Side-chain edits in an antibody Fv designed against ribosomal protein eL31

The surface covered by the starting antibody Fv consisted mainly of a helix and the following loop on large ribosomal subunit protein eL31, from an unclassified Candidatus Bathyarchaeota. It mixed aromatic side chains with positively charged ones. All structures and binding effects described here were computed, and only experiments could confirm them.

Target sequence: MSGEETSEERVITINLKRIWEYSGRVRAPKAVRFVREQAARHLKTNPENVKIDEELNRYIWSRGLKHPPRKVRVKAERTEEDMYVLKLAG

Starting design: VH: EVQLVQSGAEVKKPGASVKVSCKASGYTITYHRTHWVRQAPGQGLEWIGGIIPKPGLTKYRQKFQGRVTMTADTSTSTVYMELSSLRSEDTAVYYCARFGDLDDDDDPVGGFDVWGQGTLVTVSS VL: DVQVTQSPSSLSASVGDRVTITCRSSQSVDPDNGYNTLSWYLHKPGKAPQLLIYEISNRASGVPDRFSGSGSGTDFTLTISSLQPEDFATYYCMQDYAMTATFGQGTKVEIK

Predicted starting complex, target first:
Amino acid sequence: MSGEETSEERVITINLKRIWEYSGRVRAPKAVRFVREQAARHLKTNPENVKIDEELNRYIWSRGLKHPPRKVRVKAERTEEDMYVLKLAG
Amino acid sequence: EVQLVQSGAEVKKPGASVKVSCKASGYTITYHRTHWVRQAPGQGLEWIGGIIPKPGLTKYRQKFQGRVTMTADTSTSTVYMELSSLRSEDTAVYYCARFGDLDDDDDPVGGFDVWGQGTLVTVSS
Amino acid sequence: DVQVTQSPSSLSASVGDRVTITCRSSQSVDPDNGYNTLSWYLHKPGKAPQLLIYEISNRASGVPDRFSGSGSGTDFTLTISSLQPEDFATYYCMQDYAMTATFGQGTKVEIK
């Protein structure tokens, strides 16, 4: 590990409006997956290298299966080369 | 009619555990947030934690982490809170409450819209 | 962690008075965002708490028009425009964020 610290986080705004075009029964899980995928594209890494923090997961699910947020702001914290944890930015 | 009905009062000794049940009717608990809030004598409302039965998400207030467990049985529409290593300061009325993520097609209400009747837990030596 | 502080801790008022209770959160609340929001509750001895106001300013079903909520950012207000005898109770604000609920310490309203 080069000694680069993870003290500075990137903030990414992810629009989830298209998720609302799906059946309500699938919205929250699709929103979680979409957040990982969009963040991975932004960070130029694979989705498998992007983890969702528990607080962010609870936020997306906090209004139930059918009511994910229409937009979420996330902080991407680098943990290793090409590896990230997404946290709720607020 | 949406309703939460809790189990009856409990008297416990310090060091014991208590498991309080909260049975829901009029809606399906599976994807709804159910939370637990207590009020000790002379104190305000104190949030303990919450659960969404599927996908099995829980969040506990830090002071209870390690001594509280919330579980659900969707087949009986019942949420449980178990509090272990009881102390006298755990004497309180314990409430379950639904966060108003309503059923399939209703607009959600952003607050605790349905409450159980409360369960008195007394911890005495 | 989120901190929520109410003011005052208690107050005495007469029937017909306008009563104002304030709530301050250490974390900003978005008035258009139901996923980080503030609500108000009424609690009487021997009864379960009752939701009064959700998402800052929306009255819950069956709540009289004399109750109103307002605020933005970190500062919020519950107003009772004309206090009635049945409004004697302790009032709580609560901020919900990512399944974490934080109650204020409560405001006891006593009728003179």

Residues were numbered sequentially along each chain, without an antibody numbering scheme. On the target helix, the heavy chain surrounded W61, the light chain covered Y59, and both reached R58 and S62. In the target loop, R63 and H67 met both chains, while L65 and K66 faced the heavy chain. Each variant was made from, and compared with, the best design so far, called the baseline.

The first variant combined heavy-chain P55M, D104Y and P108W and was predicted to impair binding severely. In the baseline, P55 lay against target W61, D104 formed a salt bridge with target K66, and P108 rested on target R63 and H67. The variant could not be placed reliably on the target. Losing the charge or replacing compact, rigid prolines with bulkier residues could have been responsible.

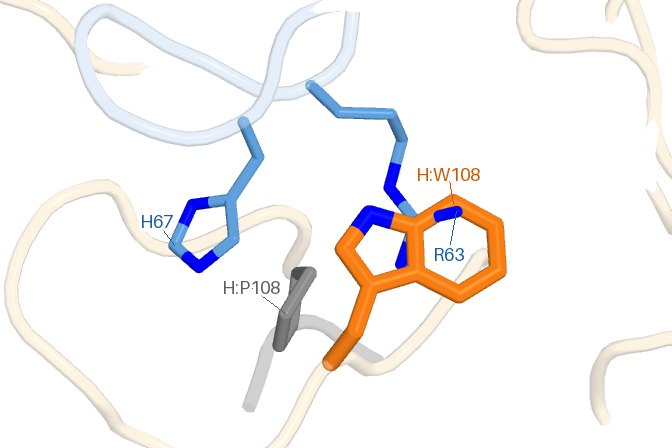
Heavy-chain P108W overlaid on the baseline pose near target R63 and H67, with the old side chain in gray, the new one in orange and target residues in blue. In every panel, a dashed line is a polar contact in that particular model; the text goes by what most predictions agree on, which may be fewer bonds.

Heavy-chain L57F with light-chain N33R and Y35W came out behind in the prediction. L57 had touched target N57, R58 and W61, and N33 had hydrogen-bonded to target Y59. Y35 had nestled between Y59 and the target loop, bonding to the backbone of H67 and P68. The new contacts were uncertain, although an added arginine may have suited this basic surface poorly.

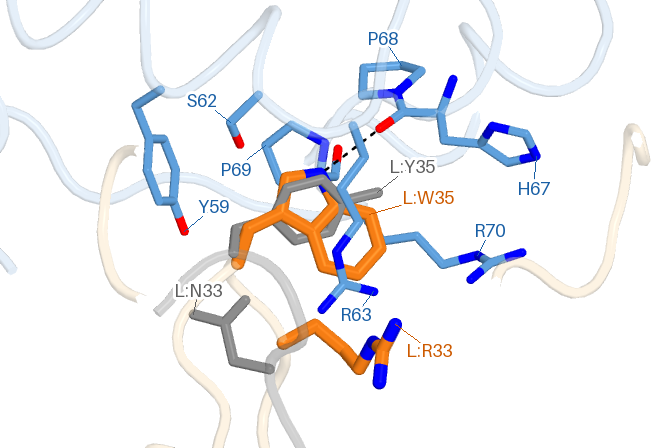
Light-chain Y35W and N33R with target Y59, R63 and H67 through R70.

Light-chain A98F alone was expected to give a much weaker binder. The alanine had fitted against target R58 and Y59, and no dependable arrangement emerged for phenylalanine. A site that accepted a methyl group probably lacked room for a ring.

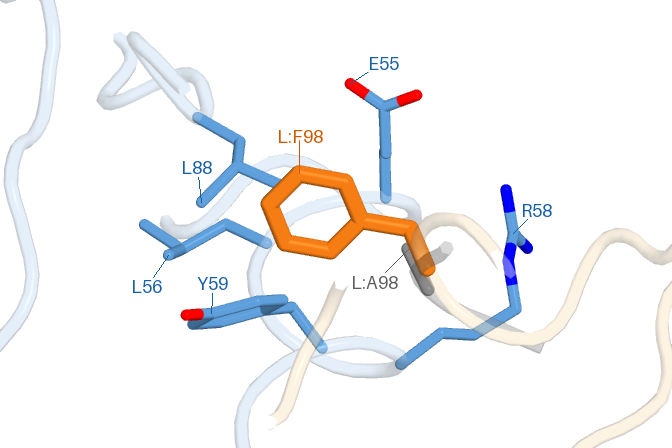
Light-chain A98F overlaid on the baseline pose near target E55, R58, Y59 and L88.

A variant carrying heavy-chain L57T and V109Y with light-chain N33W fell far behind in the prediction. It shortened the leucine on the target helix, enlarged a valine that had no stable contact, and removed the amide that bonded to target Y59. Its position on the target was unresolved, and no single edit could be blamed.

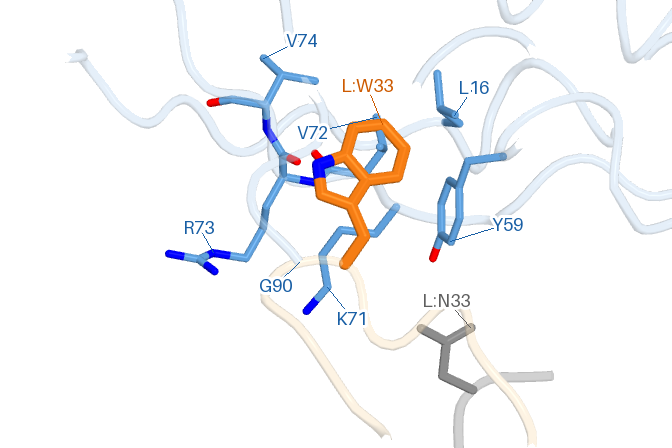
Light-chain N33W overlaid on the baseline pose near target Y59 and K71 through V74.

Heavy-chain K54Y and D101S together with light-chain M99L were predicted to impair binding. M99 had lain against target R58 and S62, whereas K54 only grazed target W61 and D101 had no consistent partner. Branched leucine may have followed the helix less well than flexible methionine, but without a reliable model the cause stayed open.

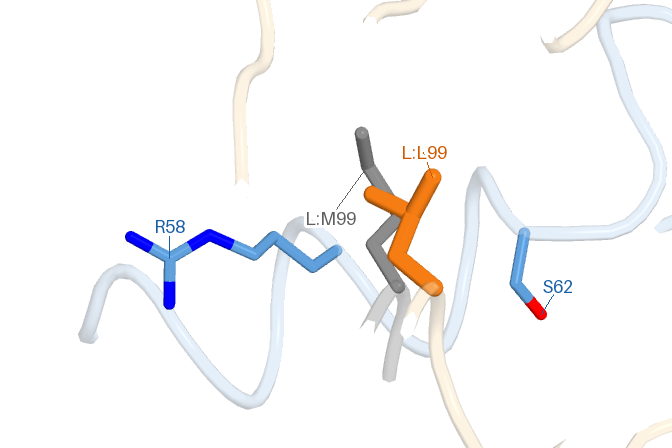
Light-chain M99L with target R58 and S62.

With heavy-chain Y31N, the design was expected to be a weaker binder. The tyrosine, in CDR-H1, had packed against target W61 and L65. Asparagine could not be located with confidence, but a small polar amide was unlikely to replace a ring against these hydrophobic side chains.

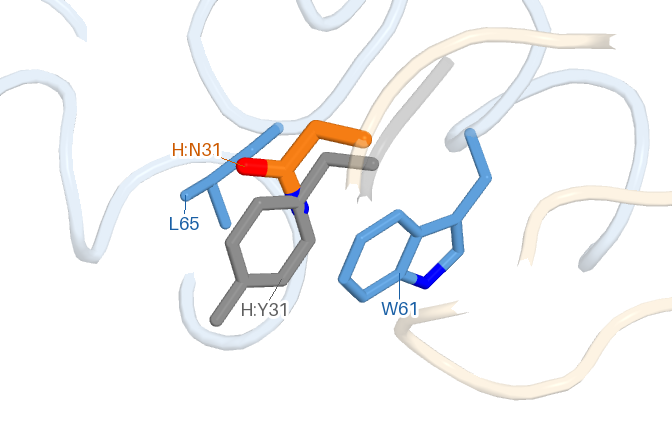
Heavy-chain Y31N overlaid on the baseline pose near target W61 and L65.

Heavy-chain R33K was predicted to impair binding greatly. The arginine had contacted target S62 and hydrogen-bonded to its backbone, while the lysine variant yielded no trustworthy complex. Because the positive charge was retained, the result suggested that the reach or hydrogen-bonding geometry of the guanidinium group mattered.

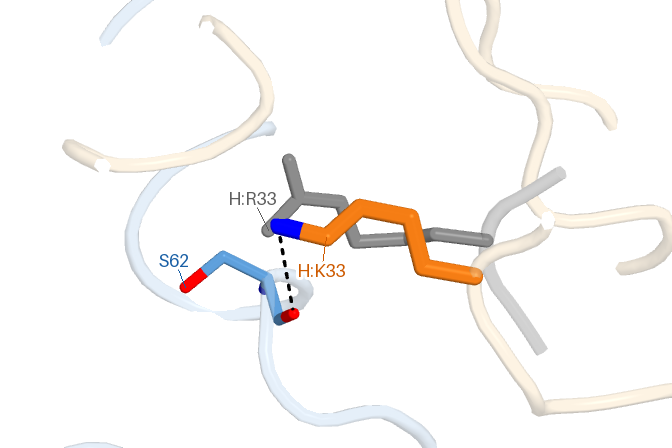
Heavy-chain R33K with target S62.

The combination of heavy-chain Y31I, K54F and D101L trailed the baseline in the prediction. Of the original residues, only Y31 had made substantial contact, with target W61 and L65, and the new contacts could not be established. Added hydrophobicity apparently did not make up for the tyrosine, though the other edits may have carried costs of their own.

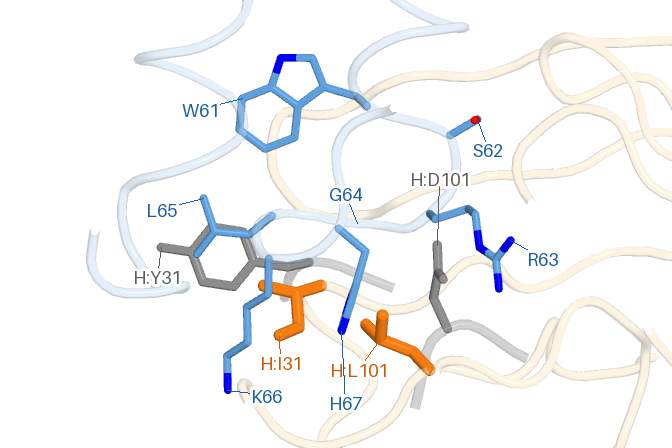
Heavy-chain Y31I and D101L with target W61 through H67.

Heavy-chain Y31D came out far behind in the prediction. The ring that had met target W61 and L65 was again removed, and the binding geometry was uncertain. Aspartate fared worse than the similarly sized asparagine, plausibly because burying a charge against a hydrophobic patch added a further penalty.

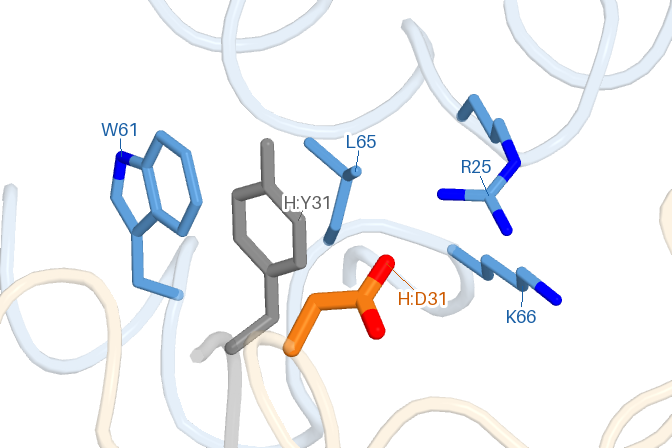
Heavy-chain Y31D with target R25, W61, L65 and K66.

Heavy-chain G110L with light-chain Y35W and A98D left predicted binding about the same. L110 packed against target R63, which glycine had scarcely reached. W35 touched target Y59 and L88 but gave up the tyrosine's contacts along the loop. D98 formed a salt bridge with target R58 while approaching the like charge of target E55. Elsewhere, heavy-chain D103 gained a backbone hydrogen bond to target K66, and light-chain Y97 lost target L88. Gains and losses may have cancelled, and the starting design remained the baseline.

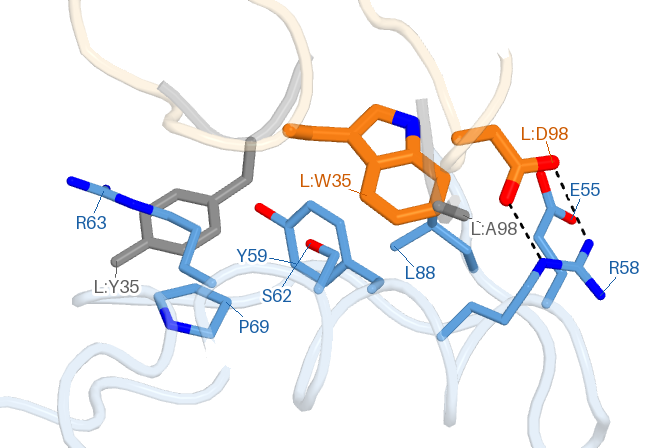
Light-chain Y35W and A98D with target E55, R58, Y59, R63 and L88.

Heavy-chain I52W, T58Q and D101Q were expected to produce a far weaker binder. I52 had sat against target W61, T58 had brushed target R58, and D101 had lacked a steady contact. Tryptophan may have crowded W61, but the variant had no reliable placement and the edits were not tested separately.

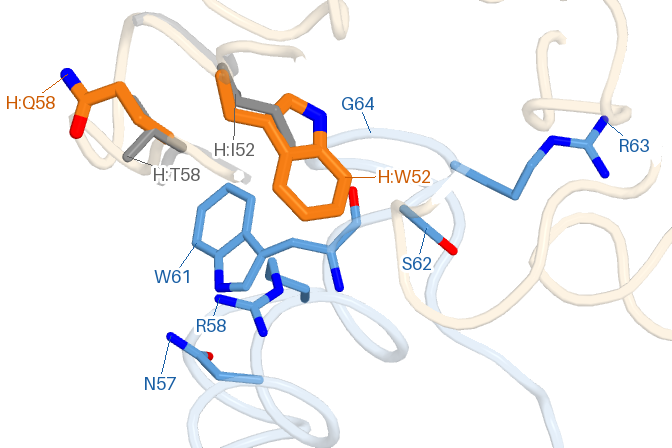
Heavy-chain I52W and T58Q overlaid on the baseline pose near target N57, R58 and W61.

Heavy-chain G110F alone was predicted to improve binding greatly. Where glycine in CDR-H3 had hardly touched target R63, phenylalanine packed against both R63 and H67. A flat aromatic ring can stack with guanidinium and imidazole groups, and it probably filled space that glycine had left empty. Heavy-chain D103 also gained a backbone hydrogen bond to target K66, although light-chain N33 lost its bond to target Y59 and light-chain Y35 lost its hold on target P68. This variant became the baseline.

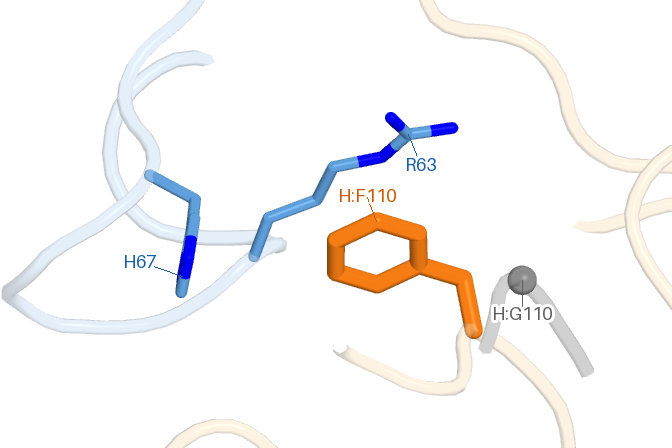
Heavy-chain G110F with target R63 and H67.

On that background, heavy-chain Y31M was expected to give a weaker binder. Methionine kept the contact with target L65 but lost the one with W61. Together with the earlier replacements, this suggested that the position needed a broad ring able to span both residues.

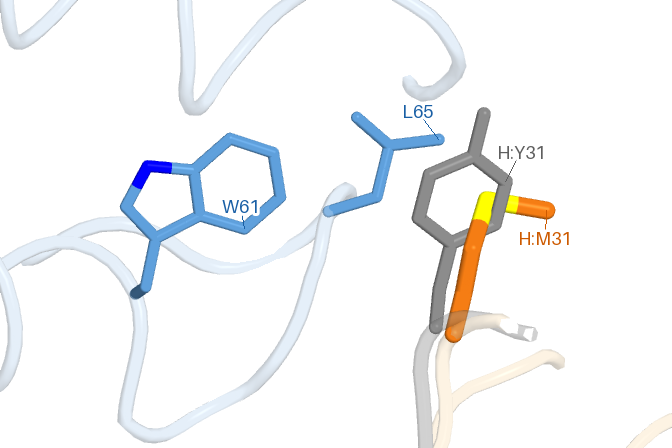
Heavy-chain Y31M with target W61 and L65.

Light-chain Y35V, Y97W and M99F came out roughly level with the baseline in the prediction. V35 kept the tyrosine's contacts with target Y59 and P69 and added R63. W97 retained target L88 but lost Y59, and F99 retained target R58 but lost S62. Light-chain N33 regained its bond to target Y59, while the salt bridge from light-chain E55 to target R63 disappeared, as did the packing of heavy-chain I52 on target W61 and light-chain A98 on target R58. The edits were not carried forward.

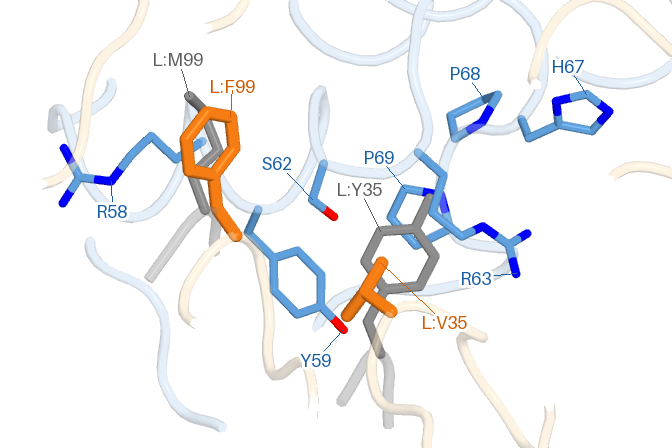
Light-chain Y35V and M99F with target R58, Y59, S62, R63 and P69.

Heavy-chain D103E made little difference to predicted binding and was not kept. Aspartate had made a backbone hydrogen bond to target K66, whereas glutamate only skimmed that residue. The bond therefore seemed to contribute little, at least while the negative charge was preserved.

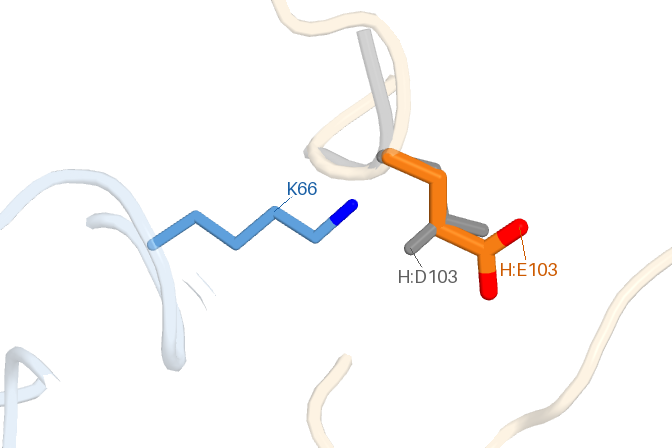
Heavy-chain D103E with target K66.

Heavy-chain T30D and L57I with light-chain D32L came out ahead in the prediction and became the baseline. Heavy-chain position 30 had no stable contact before or after, and I57 lay against target W61 as leucine had. Light-chain L32 packed along the target strand at K71, V72 and R73, where aspartate had found no steady partner. Nonpolar contact with the valine and the aliphatic parts of its basic neighbours was a plausible source of the gain, but no variant isolated it.

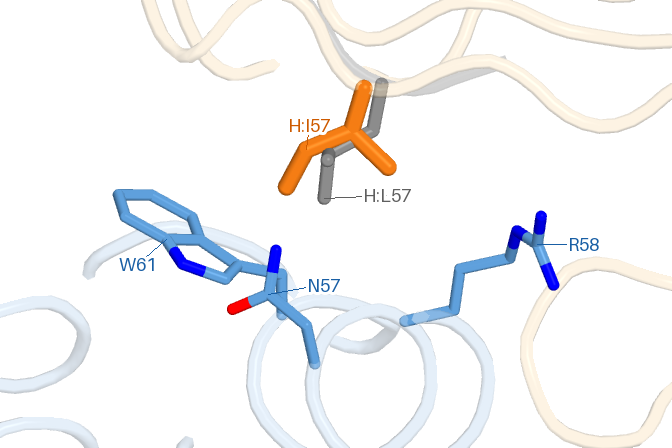
Heavy-chain L57I with target N57, R58 and W61.

The best design overall carried heavy-chain T30D, L57I and G110F and light-chain D32L, and was expected to be a much stronger binder than the starting Fv. Its interface was modelled with confidence.

Final design: VH: EVQLVQSGAEVKKPGASVKVSCKASGYTIDYHRTHWVRQAPGQGLEWIGGIIPKPGITKYRQKFQGRVTMTADTSTSTVYMELSSLRSEDTAVYYCARFGDLDDDDDPVFGFDVWGQGTLVTVSS VL: DVQVTQSPSSLSASVGDRVTITCRSSQSVDPLNGYNTLSWYLHKPGKAPQLLIYEISNRASGVPDRFSGSGSGTDFTLTISSLQPEDFATYYCMQDYAMTATFGQGTKVEIK

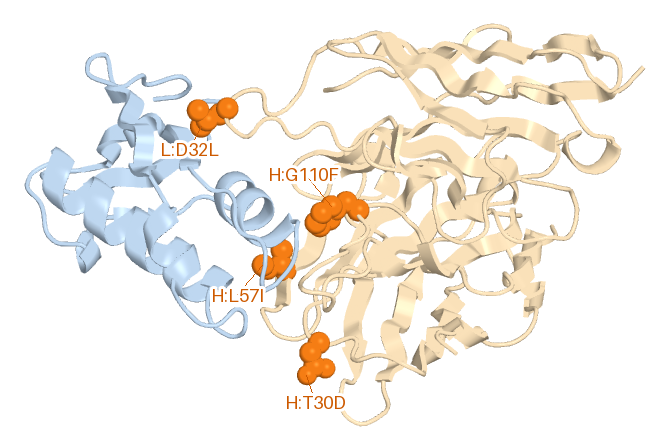
The whole final complex, with the target in pale blue, the binder in pale orange and side chains that differ from the start as orange spheres.

The predictions favored an aromatic ring at heavy-chain 110 against target R63 and H67, tyrosine at heavy-chain 31 across target W61 and L65, and arginine at heavy-chain 33 for the backbone of target S62. They also favored a small residue at light-chain 98, beside target R58 and Y59. Each of these preferences had support from a single-edit variant, while the case for leucine at light-chain 32 rested on a combined one. In the final model, heavy-chain I52, P55 and I57 gave target W61 a nonpolar surround, and light-chain D30, N33 and Y97 met target Y59. Acidic side chains paired with the basic loop, light-chain E55 with target R63 and heavy-chain D105 with target K66.

The predictions disfavored small polar, acidic or aliphatic replacements for heavy-chain Y31, lysine at heavy-chain 33 and a bulky ring at light-chain 98. Less certainly, they argued against enlarging the compact side chains already around target W61. Overall, they favored preserving those close fits and adding hydrophobic side chains where the binder lay near the target but had not yet packed against it.